Student: The target is a YgiT-type zinc finger domain-containing protein: MMPFTQCPVCSGELAEKQVEKLLRGGCHTAMICVPAEVCLHCGERLYSQDIVRRFEQIRTKLQRQEVSEFQPLGQSFRVAESGLTYDHA

The starting nanobody, numbered sequentially along its chain, is: EVQLVESGGGLVQAGGSLGLSCSASGLDFEYLIMGWYRQAPGKQREFVARIGPSGSTGYADTVKGRFTISRDNAKNTVYLQMNSLKPEDTAVYYCSSFIFRSPEYWGQGTLVTVSS

Predicted starting complex, target first:
């Protein structure tokens, strides 16, 4: 099979873009920007094997809570479910 | 080691239904486009259906409306539900996995025979 010049799913036009990918592991989420071929019609993203391998490496670090080398991006919050009253602090 | 294993093939009467599955191992399945192809005796292998990681699908015109591709990323499995089968659907059906833009990995195939 020859490589596709169009989206393998819908035959739409592919364009190389930098995309944001969120990766979850354990209780952590990390964001990384990577190049991907993106279908302009259906939105499917094609990642190279090196990029997929990088995703799995990051996910493994997140699962192990090895995040000291990652730059904090912001905060996520869990909404309390314990009742109608919250701490007044 | 990458391994794609098809199952579910068999003999079915025209108008009947059959479900195929393909179990993948050794791959980062959730990021990959998966596909079904088929090859009838004496013919070239032809595209049947493909499914992207986000669930987008594409079908050959000869199977649209009759076949449905789906995936279960938790089980690393892709499925092909075949309804309203015709004798011309008789073929060995192959599961394929893409690397980037190319179908790089193939299963051994599962035979589907549709009799009149």
């Amino acid at each position: 099979m020859m490589p596709f010049t169009q989206c393998p799913v819908c035959s739409g036009e592919l364009a190389e873009k930098q995309v944001e990918k969120l990766l979850r592991g354990g209780c952590h989420t990390a964001m990384i920007c990577v190049p991907a071929e993106v279908c302009l019609h259906c939105g499917e993203r094609l990642y190279s094997q090196d990029i997929v391998r990088r995703f799995e490496q990051i996910r493994t670090k997140l699962q192990r809570q090895e995040v000291s080398e990652f730059q904090p991006l912001g905060q996520s919050f869990r909404v309390a479910e314990s009742g109608l009253t919250y701490d007044h602090a | 080691e990458v391994q794609l294993v098809e199952s579910g093939g068999g003999l079915v009467q025209a108008g009947g239904s059959l479900g195929l599955s393909c179990s993948a191992s050794g791959l980062d399945f959730e990021y990959l486009i998966m596909g079904w192809y088929r090859q009838a005796p004496g013919k070239q292998r032809e595209f049947v259906a493909r499914i992207g990681p986000s669930g987008s699908t594409g079908y050959a015109d000869t199977v649209k409306g009759r076949f449905t591709i789906s995936r279960d990323n938790a089980k690393n499995t892709v499925y092909l539900q075949m309804n309203s089968l015709k004798p011309e659907d008789t073929a060995v059906y192959y599961c394929s996995s893409f690397i980037f833009r190319s179908p790089e990995y193939w299963g051994q195939g599962t035979l589907v025979t549709v009799s009149s």

Tutor: All structures and binding effects here are computed, not measured.

Student: Binder Glu30 in CDR1 forms a salt bridge with target Arg59 but sits near Glu56, while Gly52 in CDR2 grazes target Val9 and Glu44. With Glu30→Gln and Gly52→Asn, is the nanobody predicted to become a poorer binder?

Tutor: Yes, a poorer one, with no reliable pose. Glutamine gives up the charge pairing and asparagine may crowd CDR2, so either could be responsible.

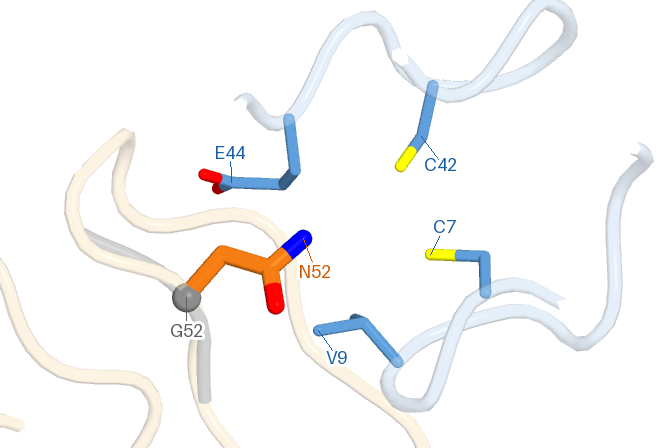
Gly52→Asn overlaid on the earlier pose near target Val9 and Glu44, with the old side chain gray, the new orange and target residues blue. Here and below, any dashes link polar atoms that lie close in one sampled model; the text follows the consensus of the predictions, so the two can differ.

Student: Binder Ser54 in CDR2 hydrogen-bonds to target Glu44 through both backbone and side chain. Does Ser54→Lys compromise predicted recognition?

Tutor: No, it is about the same, and the starting nanobody remains the working design. Lysine keeps the backbone bond and lies against target Gly43 and Glu44, though near the like-charged Arg45. The serine hydroxyl seems dispensable.

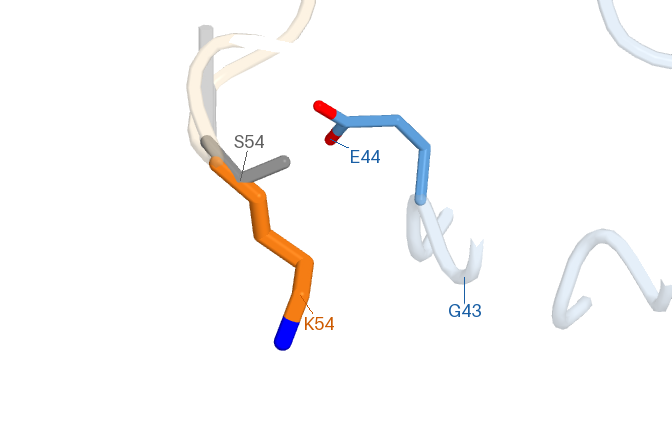
Ser54→Lys beside target Gly43 and Glu44.

Student: Binder Ser102 in CDR3 brushes target Met1 and Pro3. Does Ser102→Arg, paired with Gly52→Ser beside target Val9 and Glu44, reduce predicted affinity?

Tutor: Yes, it does, and the placement becomes uncertain. Both edits enlarge lightly contacting residues, perhaps beyond the room available.

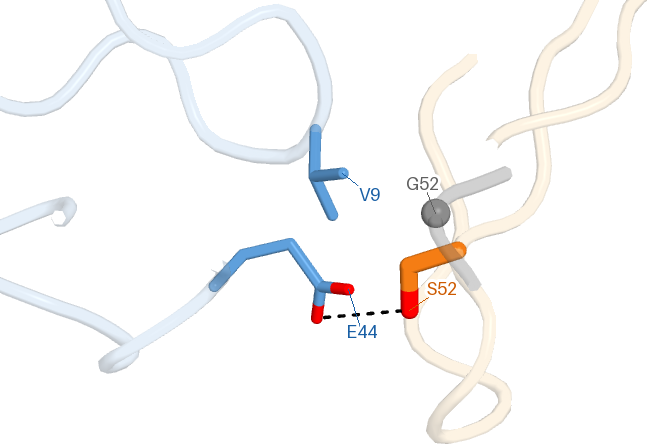
Gly52→Ser near target Val9 and Glu44.

Student: Binder Phe98 in CDR3 rests on target Phe4 and Pro8. Does Phe98→Tyr, with Ser54→Val at the Glu44 contact, make a better binder in the model?

Tutor: No, a worse one, without a dependable pose. Tyrosine may push a hydroxyl into a nonpolar patch, or branched valine may distort CDR2.

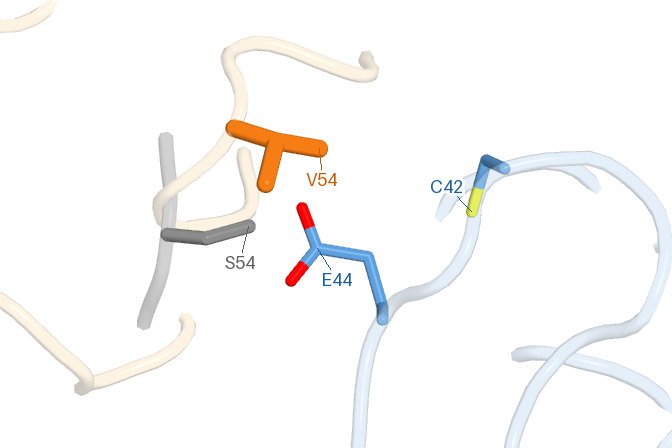
Ser54→Val near target Cys42 and Glu44.

Student: In CDR3, Arg101 bonds to the backbone of target Phe4, touches Leu14 and forms a salt bridge with Glu37; Pro103 touches target Met1. What is the predicted consequence of Arg101→Pro with Pro103→Leu?

Tutor: None, roughly, so neither is kept. Proline only skims Phe4, while leucine reaches target Gln49. Binder Tyr31 gains target Tyr47, and binder Phe100 gains Phe4 as Arg50 loses it. The new packing may offset the arginine's lost bonds.

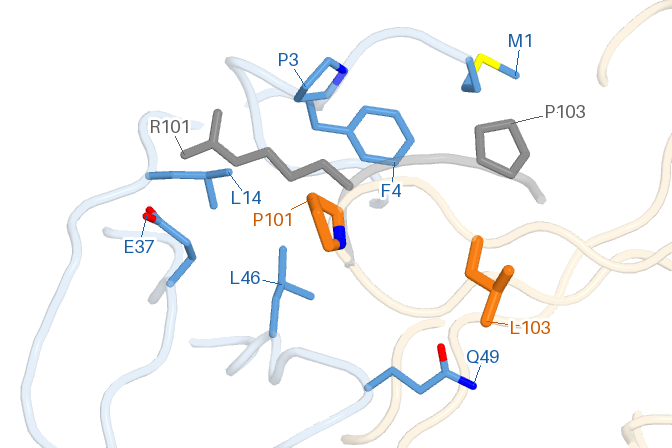
Arg101→Pro and Pro103→Leu among target Met1, Phe4, Glu37 and Gln49.

Student: Binder Ser56 in CDR2 touches target Cys42 and hydrogen-bonds to Glu44. Suppose Ser56→Phe comes with Gly52→His, beside target Val9. Is a poorer binder expected?

Tutor: Yes, a poorer one, with no trustworthy pose. Two rings enter a loop that fits closely against the target and a hydroxyl disappears, so crowding and lost bonding are both plausible.

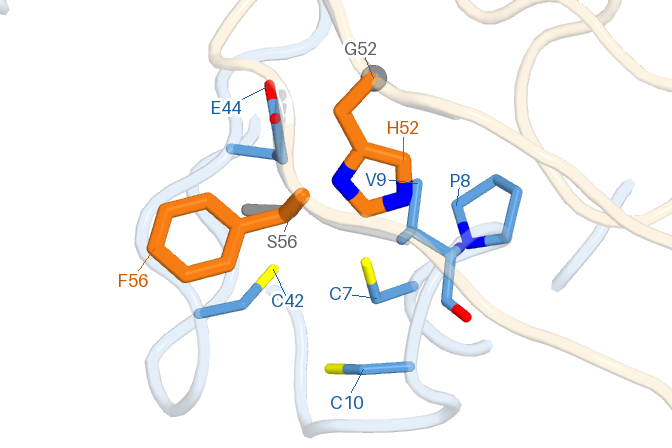
Ser56→Phe and Gly52→His overlaid on the earlier pose near target Val9, Cys42 and Glu44.

Student: Binder Tyr31 in CDR1 lies against target Lys21, Val52 and Phe55 and hydrogen-bonds to Glu56 and Arg59. Does Tyr31→Ile, with Gly52→Val near target Glu44, compromise predicted recognition?

Tutor: Yes, recognition suffers and the pose is unresolved. Isoleucine lacks tyrosine's reach and hydroxyl. Still, every mutant replacing Gly52 so far has declined, so the tyrosine may not be the cause.

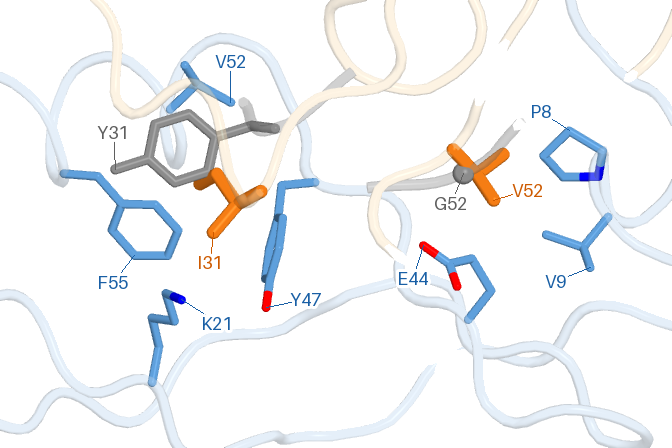
Tyr31→Ile and Gly52→Val with target Val9, Lys21, Glu44, Val52 and Phe55.

Student: Binder Phe100 in CDR3 contacts target Glu37, Leu46 and Tyr47, next to Arg101 with its Phe4 and Glu37 bonds. Do Phe100→Leu and Arg101→Met reduce predicted affinity?

Tutor: No, they raise it, and this becomes the working design. Leucine keeps those contacts, adds target Phe4 and Ser48, and forms a backbone-to-backbone hydrogen bond with Gln49. Methionine rests on target Met1 and Ser48. Binder Tyr31 gains Tyr47 and Ser102 gains Gln49, while Ile33 loses Val9, Arg50 loses Phe4 and Pro103 loses Met1. Together, the edits seem to let CDR3 settle closer to the start of a target helix.

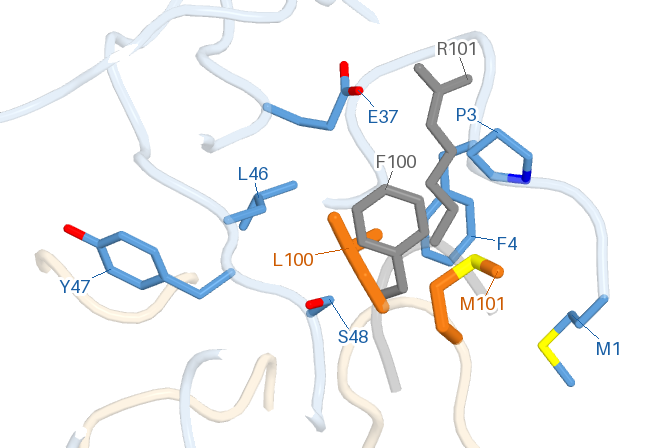
Phe100→Leu and Arg101→Met among target Met1, Phe4, Glu37, Tyr47 and Ser48.

Student: Binder Ser102 now touches target Gln49, and Ser54 still bonds to Glu44. Do Ser54→Tyr and Ser102→Tyr make a better binder in the model?

Tutor: No, a far worse one that finds no convincing pose. Position 54 has accepted long, flexible lysine, but a rigid ring may fit poorly at either site.

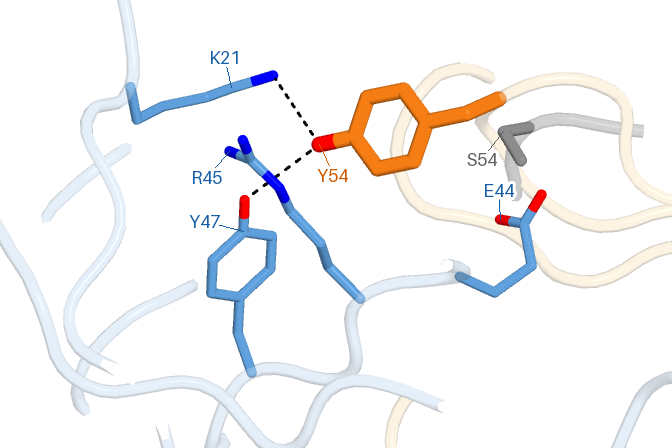
Ser54→Tyr near target Glu44, Arg45 and Tyr47.

Student: Binder Ile99 in CDR3 sits against target Gln49 and Val52. What verdict describes the predicted effect of Ile99→Lys?

Tutor: Decline, and a steep one, with no reliable pose. This edit comes alone, so the position matters. Lysine probably puts a charge where the helix offers nonpolar packing.

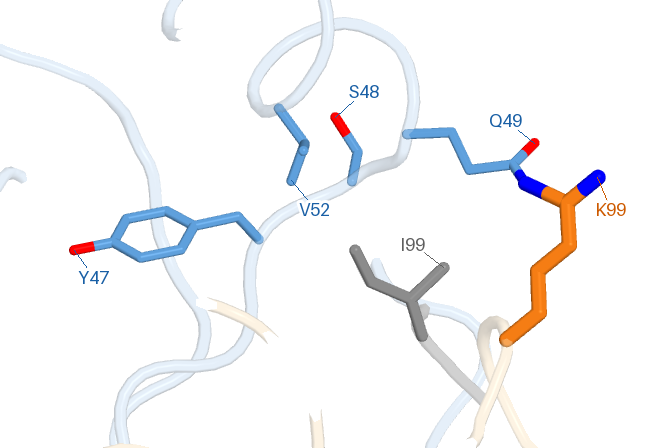
Ile99→Lys near target Gln49 and Val52.

Student: Binder Ile33 in CDR1 contacts target Pro8 and Leu46, and Ser56 holds Glu44. With Ile33→Met and Ser56→Gly, is a poorer binder expected?

Tutor: Yes, much poorer, and its placement is uncertain. Glycine removes a hydrogen-bonding side chain and may loosen CDR2; methionine may fit less snugly than branched isoleucine. Their shares cannot be separated.

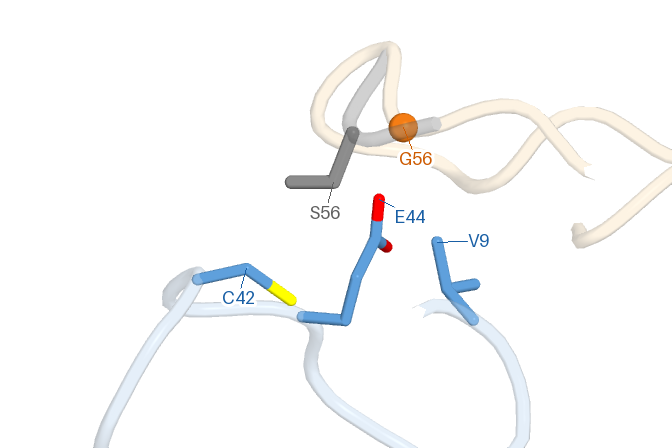
Ser56→Gly near target Val9, Cys42 and Glu44.

Student: Does Ser54→Asn at the target Glu44 contact, combined with Ile99→Lys against Gln49 and Val52, compromise predicted recognition?

Tutor: Yes, severely, leaving no dependable pose. The lysine does that by itself, so we learn only that asparagine does not rescue it.

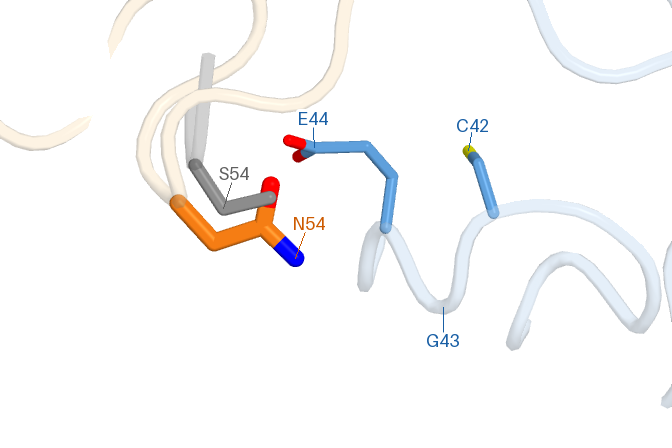
Ser54→Asn near target Cys42, Gly43 and Glu44.

Student: Binder Gly55 in CDR2 makes a backbone hydrogen bond to target Glu44. Does Gly55→Ser reduce predicted affinity?

Tutor: No, it leaves it about as is, and the glycine stays. The bond survives, presumably because it needs no particular side chain, though binder Met101 loses touch with target Met1.

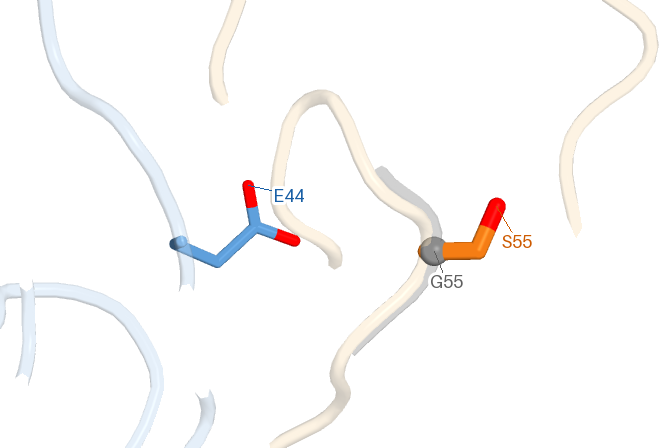
Gly55→Ser beside target Glu44.

Student: Binder Pro53 in CDR2 leans on target Leu46, and Ser56 contacts Cys42 and Glu44. Do Pro53→Thr and Ser56→Asp make a better binder in the model?

Tutor: No, a worse one, with an unresolved pose. Aspartate could repel Glu44, and losing proline could relax the loop's shape.

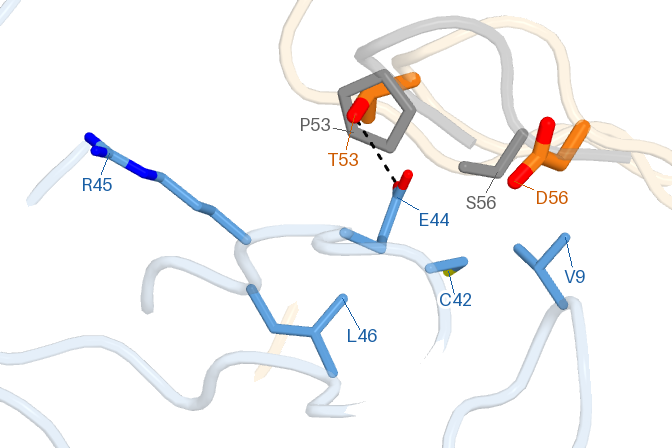
Pro53→Thr and Ser56→Asp near target Cys42, Glu44 and Leu46.

Student: Binder Asp28 in CDR1 touches target Val52 and lies close to the like-charged Glu56. What is predicted for Asp28→Ser?

Tutor: Improvement, and it joins the working design. Serine rests against Glu56 and hydrogen-bonds to it. The likely reason is that a neutral hydrogen-bond donor replaces a repulsion between two acids.

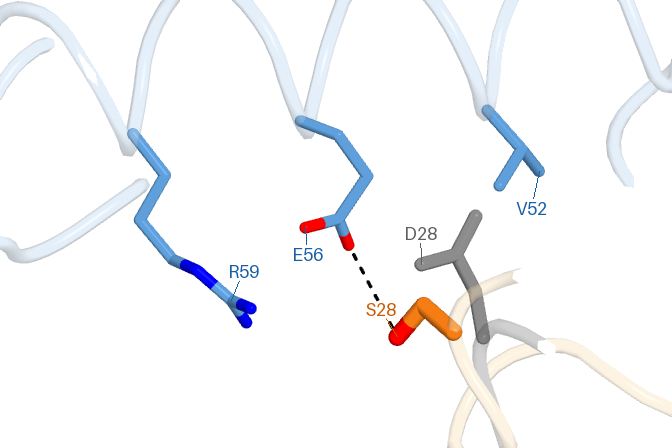
Asp28→Ser near target Val52, Glu56 and Arg59.

Student: Binder Arg50 in CDR2 lies against target Pro8 and hydrogen-bonds to its backbone. Suppose we have Arg50→Val. Is a poorer binder predicted?

Tutor: Yes, far poorer, with no convincing pose. Valine is short and its side chain cannot donate a hydrogen bond, so an anchor to that target loop is probably lost.

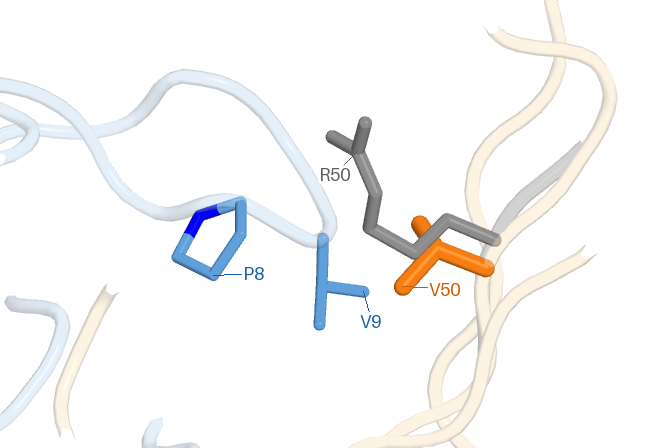
Arg50→Val near target Pro8 and Val9.

Student: Binder Thr57 in CDR2 grazes target Val9, and Met101 rests on Ser48. Do Thr57→Leu and Met101→Val compromise predicted recognition?

Tutor: Yes, they do. Yet leucine still grazes Val9 and valine still meets Ser48, so the contacts do not explain the decline.

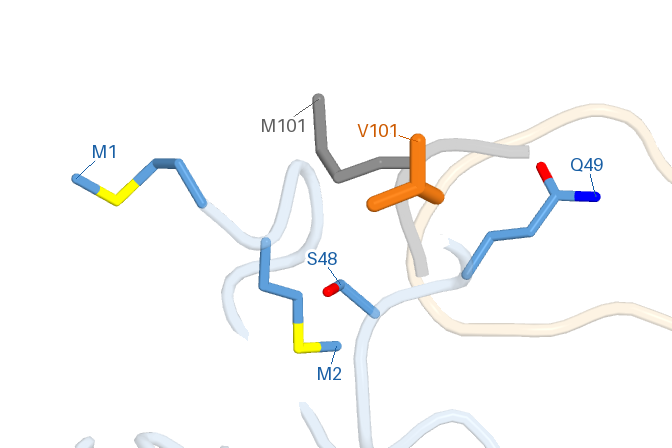
Met101→Val near target Met1, Ser48 and Gln49.

Student: Binder Ile99 now contacts target Ser48, Gln49 and Val52. Does Ile99→Val, with Gly52→Asp beside target Val9 and Glu44, reduce predicted affinity?

Tutor: Yes, sharply, and no reliable pose emerges. Valine may leave a gap against the helix, while aspartate brings both bulk and negative charge toward Glu44.

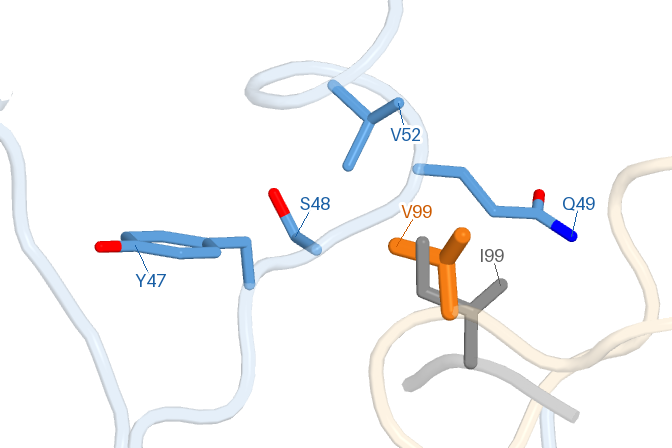
Ile99→Val near target Ser48, Gln49 and Val52.

Student: Binder Gly58 in CDR2 brushes target Val9, and Phe98 rests on Phe4 and Pro8. Do Gly58→Ser and Phe98→Leu make a better binder in the model?

Tutor: Yes, a far better one, which becomes the working design. Serine hydrogen-bonds to the backbone of Val9, and leucine keeps both of phenylalanine's partners. Binder Gly26 gains a backbone bond to target Arg53, and Leu27 meets Val52 and Arg53, although Leu100 loses Leu46. The added bond and a smaller residue at 98 may together reseat the nanobody, but neither is tested alone.

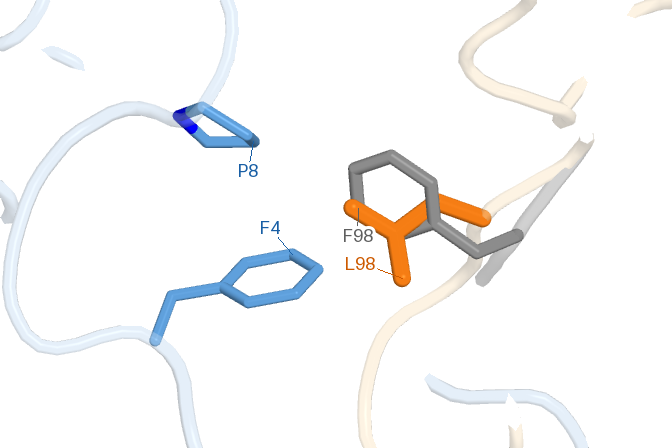
Phe98→Leu against target Phe4 and Pro8.

Student: Which design is best overall?

Tutor: That last mutant, carrying Asp28→Ser, Gly58→Ser, Phe98→Leu, Phe100→Leu and Arg101→Met. It is predicted to bind far better than the start, with a confidently modelled interface.

Its sequence is: EVQLVESGGGLVQAGGSLGLSCSASGLSFEYLIMGWYRQAPGKQREFVARIGPSGSTSYADTVKGRFTISRDNAKNTVYLQMNSLKPEDTAVYYCSSLILMSPEYWGQGTLVTVSS

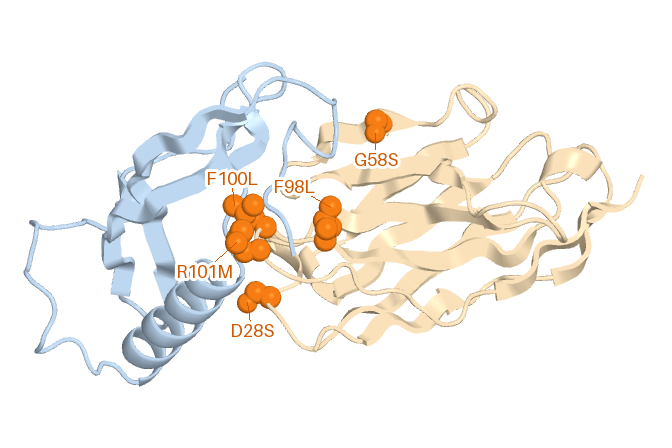
The final complex, with the target pale blue, the binder pale orange and side chains that differ from the start as orange spheres.

Student: What does this target want from a binder?

Tutor: The predictions favor aliphatic CDR3 side chains: Leu98 on target Phe4 and Pro8, Ile99 against Gln49 and Val52, and Leu100 and Met101 around Pro3 and Ser48. In CDR2 they favor Arg50 and Ser58 bonding to the backbone of target Pro8 and Val9, with positions 54 to 56 holding Glu44. In CDR1 they favor a neutral donor at 28 facing target Glu56, and they retain Tyr31 against Lys21, Tyr47 and Phe55, and Ile33 against Pro8 and Leu46.

The clearest things to avoid are lysine at binder position 99, valine in place of Arg50, and an acid at 28. Keeping Gly52 and Ser56 also looks prudent: every replacement lowers predicted binding, though always alongside a second edit.